# Fitting a minibinder to a strand edge on an alkaline phosphatase

An exposed strand edge offers backbone amides and carbonyls that need precisely placed partners, while the greasy side chains beside it need cover from water. This site on alkaline phosphatase from Hyalella azteca posed both problems at once, with charged residues around the rim. All structures and binding outcomes here were computer predictions, not measurements.

Target (possibly one domain of the enzyme): MPQDAGRSTGIVTTTRVTHASPAGNYAHTAERHWESDNDVEDYNADPDACDDIAEQLVLGNTGSKIKVIMGGGRKKFLPKDAIDPEGETSGRRKDDKNLIDTWINQKNLLGTNSYVWNRDQLFTVDTANTDYLLDVDNGGLETS

Starting 63-residue minibinder: MSLKKVLKIIIEILKSSKSKNKVDLIFERLKKVAKNPYFSPSPNLRVKEIDKKEPTFKFTVDN

In silico complex, binder last:
Amino acid sequence: MPQDAGRSTGIVTTTRVTHASPAGNYAHTAERHWESDNDVEDYNADPDACDDIAEQLVLGNTGSKIKVIMGGGRKKFLPKDAIDPEGETSGRRKDDKNLIDTWINQKNLLGTNSYVWNRDQLFTVDTANTDYLLDVDNGGLETS
Amino acid sequence: MSLKKVLKIIIEILKSSKSKNKVDLIFERLKKVAKNPYFSPSPNLRVKEIDKKEPTFKFTVDN
């Protein structure tokens, strides 16, 4: 489905935004479990040769054009040494990339963006002037 | 402009609810629109439910 030519898209999920269901809309992957570089290694593949689903959401051709993303699974986007604002657990990325920061920096070049992770923050979003929204918290179903 | 209208609708749904669980309310409204486009707040908004067990919705707004 083309996402240019005057269309805007969004995805809202109860799962991790990298779970297979939402991922089918933006990712091209040989393995549904490749949600982060850590997962690529855990499933015996080379993370330098295989793009993980979180990376494709932020940097891929289709994923980077999605304007509204809402769901869980923030840890797939964060490096191990990042402190998660909702808890004590660290991110899952081994490559030390912070894909949340990457998303923000990329969208700063394209328009107005907001990253939120709770209800109060979502209610403060200026909907008249926001072009991109990333609402990703620690929720969602973990890997089954 | 159409995307900003969709964001406004999502926020209005959340603000109109006394429930603190944003996920449940958003999904009930999106499910209603996905089943019957008559309930869509805009003719340019399409909603597709792509997973019922772990509710996931894709929406598209034509400009």
């Amino acid at each position: 489905m083309p996402q240019d030519a005057g269309r805007s898209t969004g995805i809202v999920t109860t799962t991790r935004v990298t779970h297979a269901s939402p991922a089918g809309n933006y990712a091209h992957t040989a393995e549904r479990h490749w949600e982060s570089d850590n997962d690529v290694e855990d499933y015996n593949a080379d993370p330098d040769a295989c793009d993980d689903i979180a990376e494709q959401l932020v940097l891929g051709n289709t994923g980077s054009k999605i304007k509204v993303i809402m769901g869980g699974g923030r840890k797939k986007f964060l490096p191990k040494d990042a402190i998660d604002p909702e808890g004590e657990t660290s991110g899952r990325r081994k490559d030390d990339k912070n894909l949340i920061d990457t998303w923000i920096n990329q969208k700063n070049l394209l328009g107005t963006n907001s990253y939120v992770w709770n209800r109060d923050q979502l209610f403060t979003v200026d909907t008249a002037n926001t072009d991109y929204l990333l609402d990703v918290d620690n929720g969602g179903l973990e890997t089954s | 402009m159409s995307l900003k209208k969709v964001l406004k609708i999502i926020i209005e749904i959340l603000k109109s609810s006394k429930s603190k669980n944003k996920v449940d309310l958003i999904f009930e409204r999106l499910k209603k629109v996905a089943k019957n486009p008559y309930f869509s707040p805009s003719p340019n908004l399409r909603v597709k439910e792509i997973d019922k067990k772990e509710p996931t919705f894709k929406f598209t707004v034509d400009n």

In the starting model, the binder's second strand paired with the target's backbone from G6 to T14, while two binder helices covered a patch including target V68, M70, L122 and F123. Each mutant was made from and compared with the template, meaning the best design up to that point.

## 1. L7V/D51Y/E54M/P55L

Predicted engagement of the target by L7V/D51Y/E54M/P55L waned sharply. In the template, binder L7 lay against target V68, T127, T130 and L133, while binder D51, E54 and P55 hydrogen-bonded to target S21, H19 and T14, respectively. The mutant could not be placed reliably, and no one edit could be blamed.

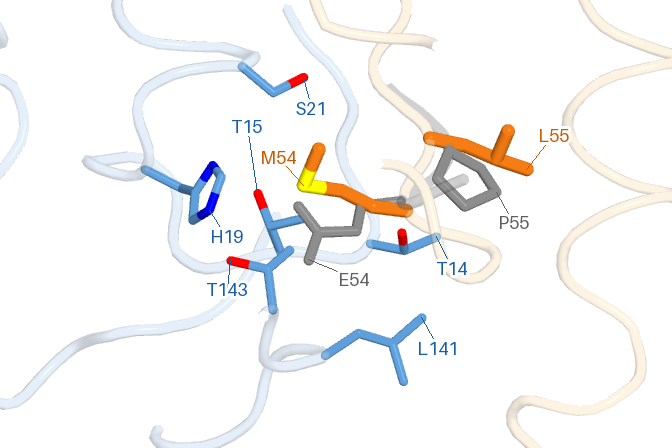
E54M and P55L near target T14, T15, H19 and S21, with old side chains gray, new ones orange and target residues blue. These views use one predicted model apiece and draw its polar contacts as dashes; the text follows the consensus of the predictions, so the two can differ.

## 2. N21D/F27L/E54Q/F59W

N21D/F27L/E54Q/F59W was computed to be unfavorable for binding. Binder N21 had made no lasting contact, but F27 had covered target V12, T13 and T14, E54 had bonded to target H19, and F59 had rested on target G10, V12 and V68. Resizing both aromatics may have spoiled the fit, though the mutant's placement was too uncertain to tell.

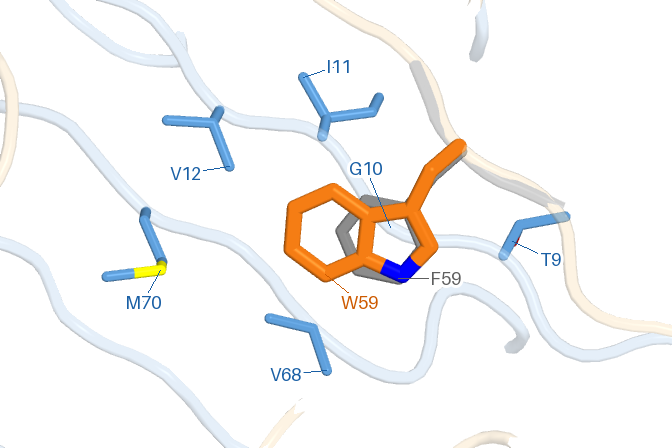
F59W with target G10, V12, V68 and their neighbors.

## 3. F57W

When introduced into this binder, F57W greatly improved predicted binding and was carried forward as the template. Position 57, in the second strand, kept its backbone bond to target V12, and the larger indole added contact with that valine, plausibly shielding it from water. Binder V23 also reached target V12, and binder K22 traded a salt bridge to target D135 for a backbone bond to E142, so the ring may not have been the whole explanation.

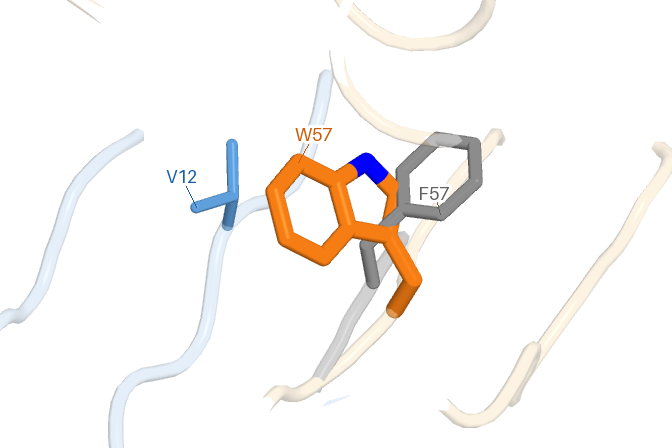
F57W beside target V12.

## 4. E54I

The E54I variant was expected to lose much of its affinity. Binder E54, in the loop before the second strand, had only grazed target T13, T14 and T15, whereas isoleucine settled against T15 and H19. The added contact did not account for the loss, although a branched hydrocarbon may have suited this polar spot poorly.

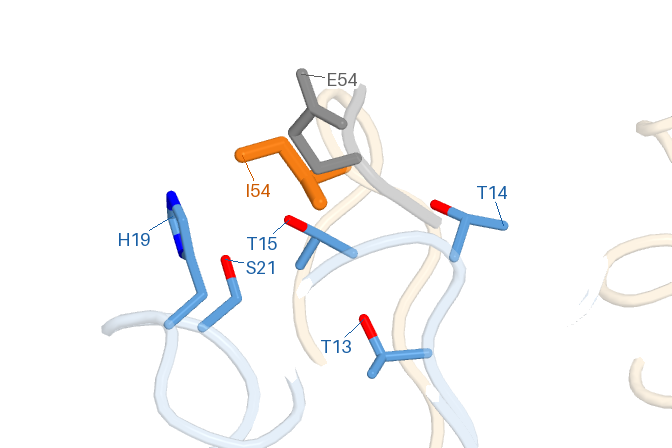
E54I near target T13, T14, T15 and H19.

## 5. N21R

With N21R, modelled affinity fell steeply. Binder N21, in the loop between the helices, had made a backbone hydrogen bond to target E142. Arginine held no stable contact, and binder K22 and V23 lost their bonds to E142 too. A positive charge near a glutamate looked attractive, but the loop's shape probably mattered more.

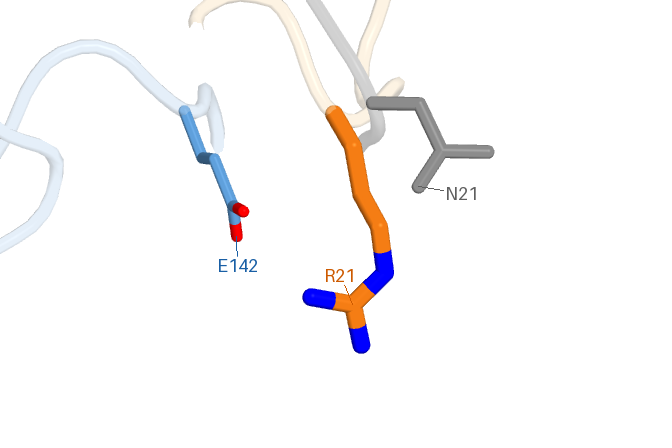
N21R near target E142.

## 6. P55Y

The P55Y change hurt predicted binding. At the entrance to the binder's second strand, proline had touched target T14 and bonded to it through the backbone. Tyrosine kept only the touch, binder E54 took up a backbone bond to T14, and binder D51 lost its bond to target S21. Proline's rigid ring had likely helped position the loop.

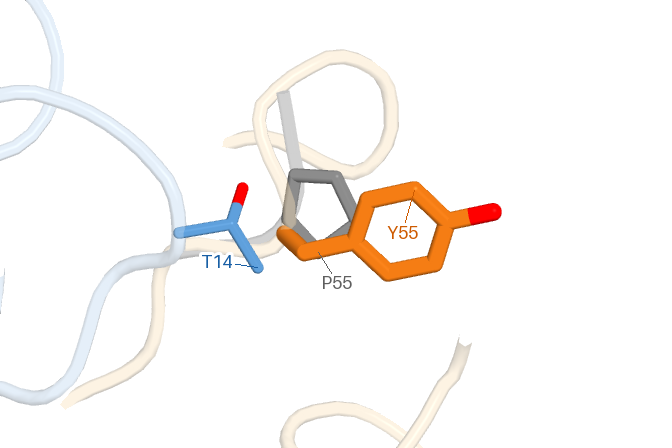
P55Y beside target T14.

## 7. F59Q

Computed engagement by the F59Q variant dropped a long way, and no dependable bound structure emerged. Binder F59 had paired with the backbone of target G10 while lying over T9, G10 and V68. Glycine leaves room for a flat ring, and a flexible, polar glutamine presumably filled that space badly.

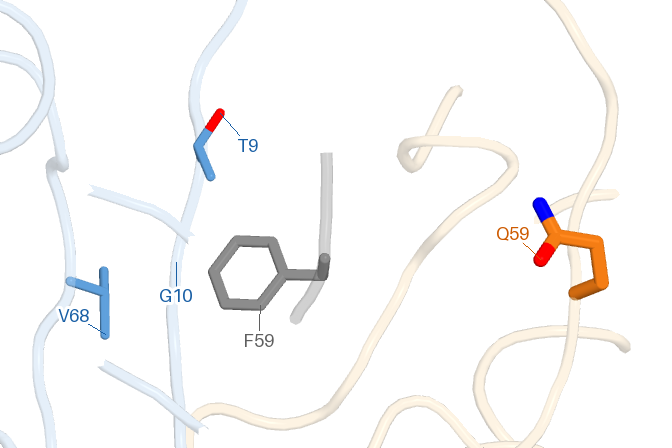
F59Q laid onto the earlier design's pose, with target T9, G10 and V68.

## 8. K8L

K8L was strongly unfavorable in the prediction, leaving the binder's position uncertain. Binder K8, on the first helix, had merely brushed target T127, so the contacts did not explain the result.

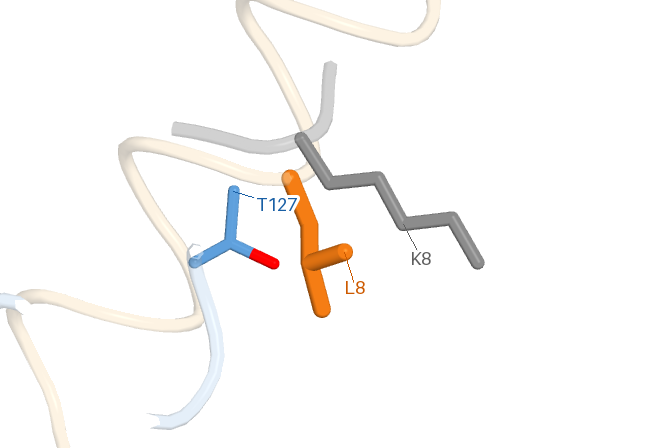
K8L near target T127.

## 9. L7F

Introducing L7F severely impaired modelled binding. Leucine on the binder's first helix had nestled against target V68 and T127, and phenylalanine gave no trustworthy arrangement. Since the first mutant, which carried the smaller valine among other edits, also fared badly, this spot may have required leucine's particular shape.

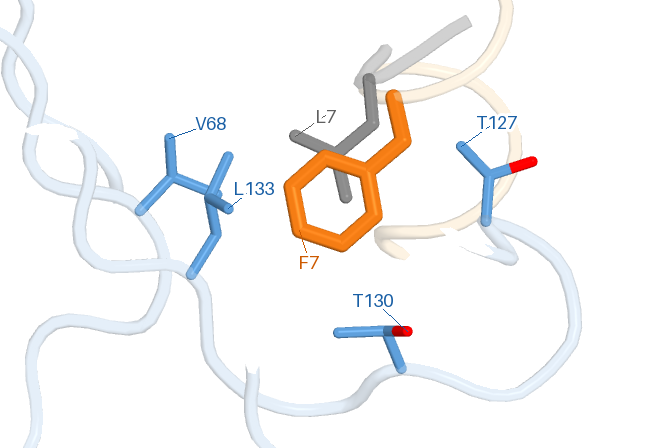
L7F among target V68, T127, T130 and L133.

## 10. I10S

The I10S variant was predicted to give up a great deal of affinity. Binder I10, also on the first helix, had leaned on target M70, and the serine mutant found no convincing placement. A small hydroxyl side chain would likely have left the greasy methionine uncovered.

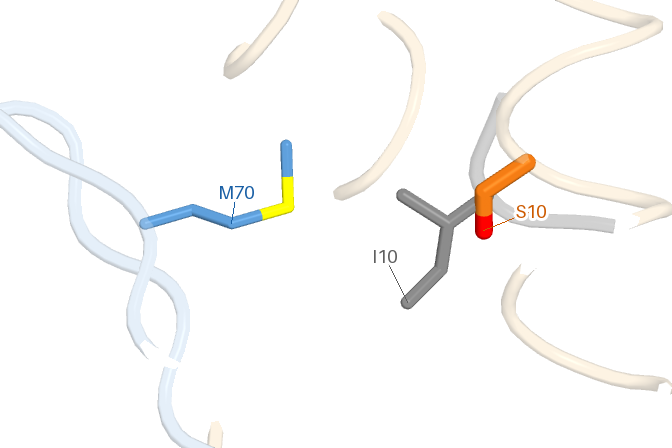
I10S beside target M70.

## 11. L7P/K8N/I10E/F59K

With L7P/K8N/I10E/F59K, computed affinity plunged and the complex could not be modelled with confidence. Binder L7 and F59 had covered target V68, binder I10 had met target M70, and binder K8 had skimmed target T127. Proline disrupts helices and charges are costly to bury, so several causes were plausible, none of them isolated.

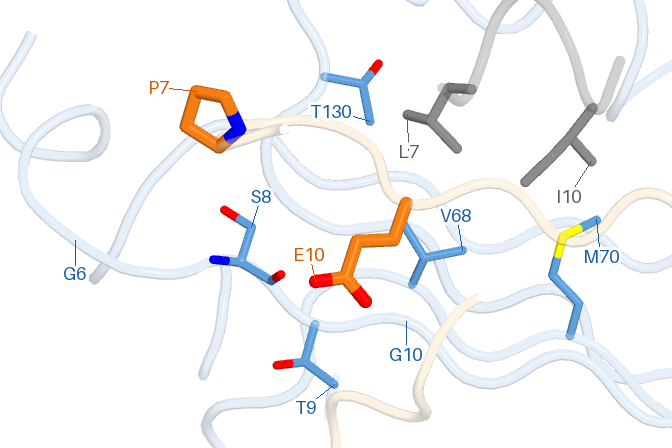
L7P and I10E laid onto the earlier design's pose, near target S8, G10, V68 and M70.

## 12. P55F

P55F weakened binding in the model. Like tyrosine, phenylalanine still touched target T14 but lost proline's backbone bonding to it. Again binder E54 bonded to T14 instead, and binder D51 let go of target S21. The repetition pointed to the loss of proline, rather than tyrosine's hydroxyl, as the likely trouble.

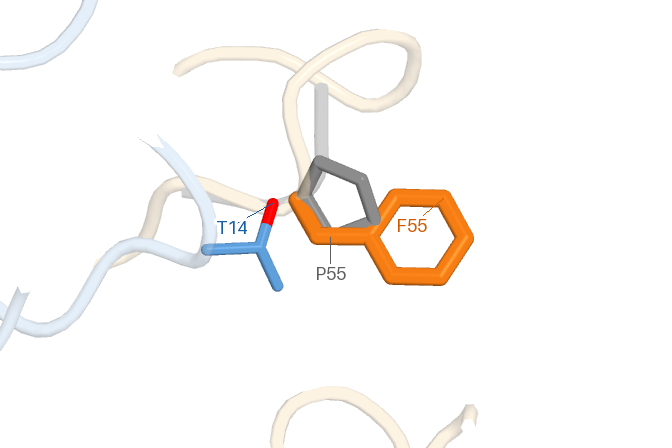
P55F beside target T14.

## 13. N21K

Predicted engagement by the N21K variant faded markedly. The template's loop had bonded to target E142 through the backbone of binder N21, but with lysine no credible complex appeared. As with arginine, a long cation seemed a poor substitute for asparagine, which readily adopts tight turn conformations.

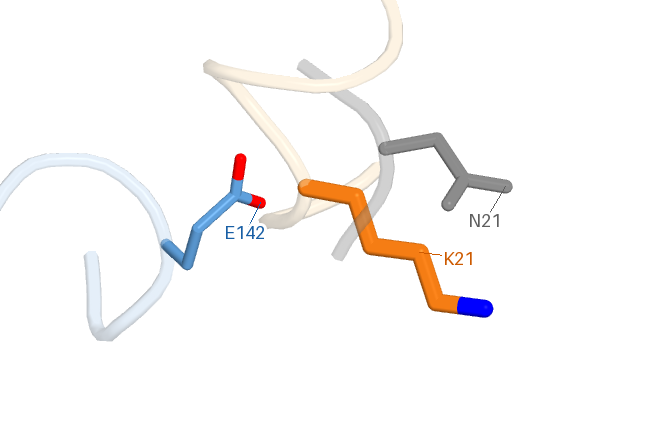
N21K laid onto the earlier design's pose, near target E142.

## 14. D62T

D62T was computed to be highly unfavorable. Binder D62, at the end of the second strand, had formed a salt bridge with target R7, while threonine made only glancing contact with G6 and R7. Threonine generally suits strands, but that apparently could not make up for the missing charge. Binder I10 also lost contact with target M70.

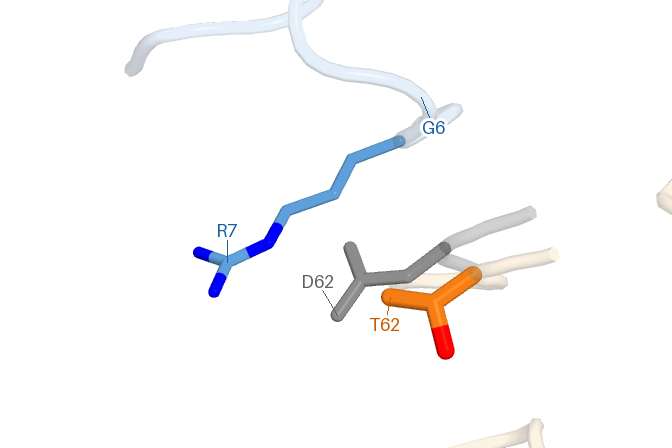
D62T near target G6 and R7.

## 15. K4R/K15E/R46K/W57F

Together, K4R/K15E/R46K/W57F improved predicted binding, and all four edits were carried into the new template. On the binder's first helix, K4 had only touched target A128. Arginine also hydrogen-bonded to the A128 backbone, met N129 and formed a salt bridge with D131, as lysine had in the starting model. Binder E15 kept lysine's contact with target F123.

In the binder's first strand, R46 had sat near the like-charged target R7, whereas K46 had no persistent contact. The restored binder F57 both bonded to and touched target V12, so tryptophan was not needed for that contact here. Better charge pairing was a plausible reason for the gain, but no edit could be credited alone.

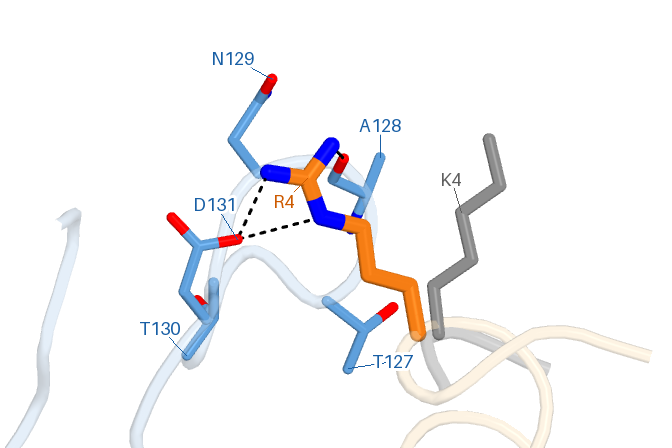
K4R with target A128, N129, D131 and their neighbors.

## 16. R4L

The R4L variant was expected to bind far more weakly. Binder R4 had engaged target A128, N129 and D131, but leucine only rested against T127. Lacking both charge and a side-chain hydrogen-bond donor, it probably could not secure this end of the helix as lysine or arginine could.

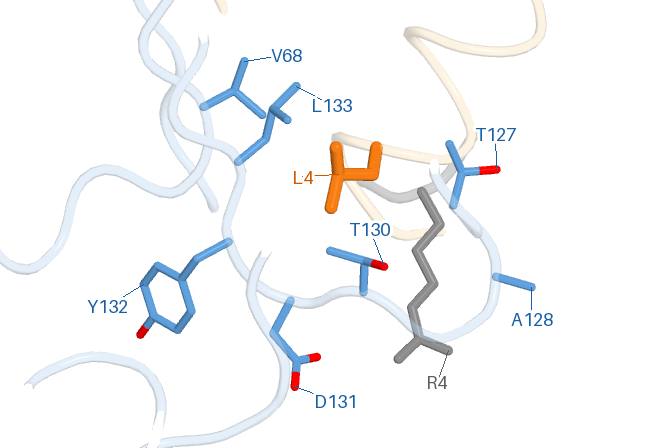
R4L near target T127, A128 and D131.

## 17. E54I

With E54I in the newer template, modelled affinity again fell heavily. Glutamate had touched target T15, and isoleucine reached both T15 and H19, while farther away binder K22 lost its bond to target E142. In both backgrounds, more nonpolar contact here came with a worse prediction, suggesting a preference for glutamate that the local contacts did not explain.

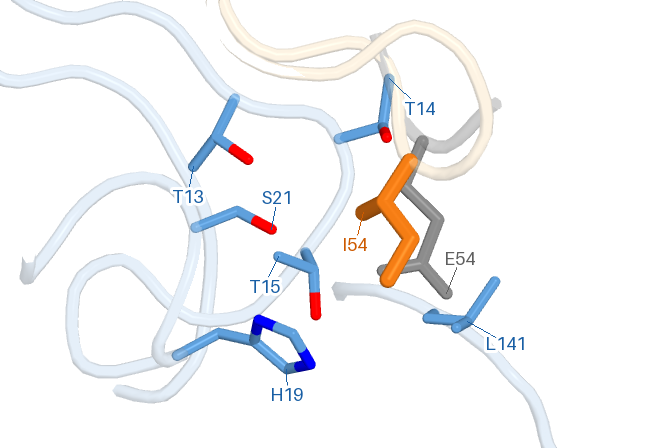
E54I near target T14, T15, H19 and S21.

## 18. K58V

The K58V change did substantial harm to predicted binding. In the binder's second strand, K58 had lightly brushed target G10 and N25, and valine did the same while also grazing target I11. That small difference offered no explanation, though binder K22 and V23 both lost their backbone bonds to target E142.

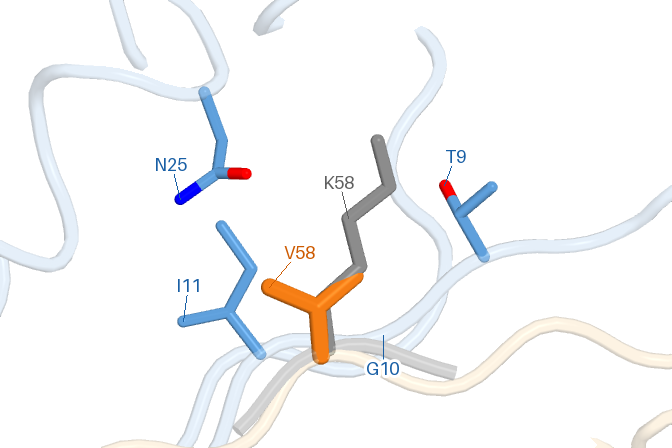
K58V near target G10, I11 and N25.

## What this target wants from a binder

The best design was mutant 15, with a confidently modelled interface and far better predicted binding than the start. Because position 57 had reverted, it differed from the start only by K4R/K15E/R46K.

Final sequence: MSLRKVLKIIIEILESSKSKNKVDLIFERLKKVAKNPYFSPSPNLKVKEIDKKEPTFKFTVDN

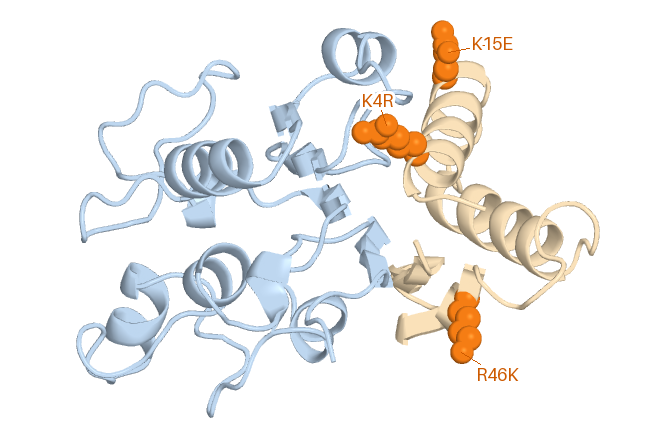
The final complex, with the target pale blue, the binder pale orange and side chains that differ from the start as orange spheres.

The predictions favored a binder strand paired along target S8, G10, V12 and T14, with proline at binder position 55, phenylalanine at 59 and an aromatic ring at 57. Beside it, they favored leucine at binder position 7 against target V68 and isoleucine at 10 against target M70. Binder I11 and L14 covered target L122 in the final model, though neither was varied.

At the rim, the predictions favored complementary charges: arginine at binder position 4 facing target D131, and aspartate at 62 facing target R7. They also preferred asparagine at 21, in the binder loop that approached target E142.

The edits to avoid, by these predictions, were polar replacements at binder positions 10 and 59, a bulkier ring at 7, aromatics at 55 and long cations at 21. Swapping the charged binder residues at 4, 8, 54 or 58 for aliphatic ones was also disfavored, even where the original side chain scarcely met the target.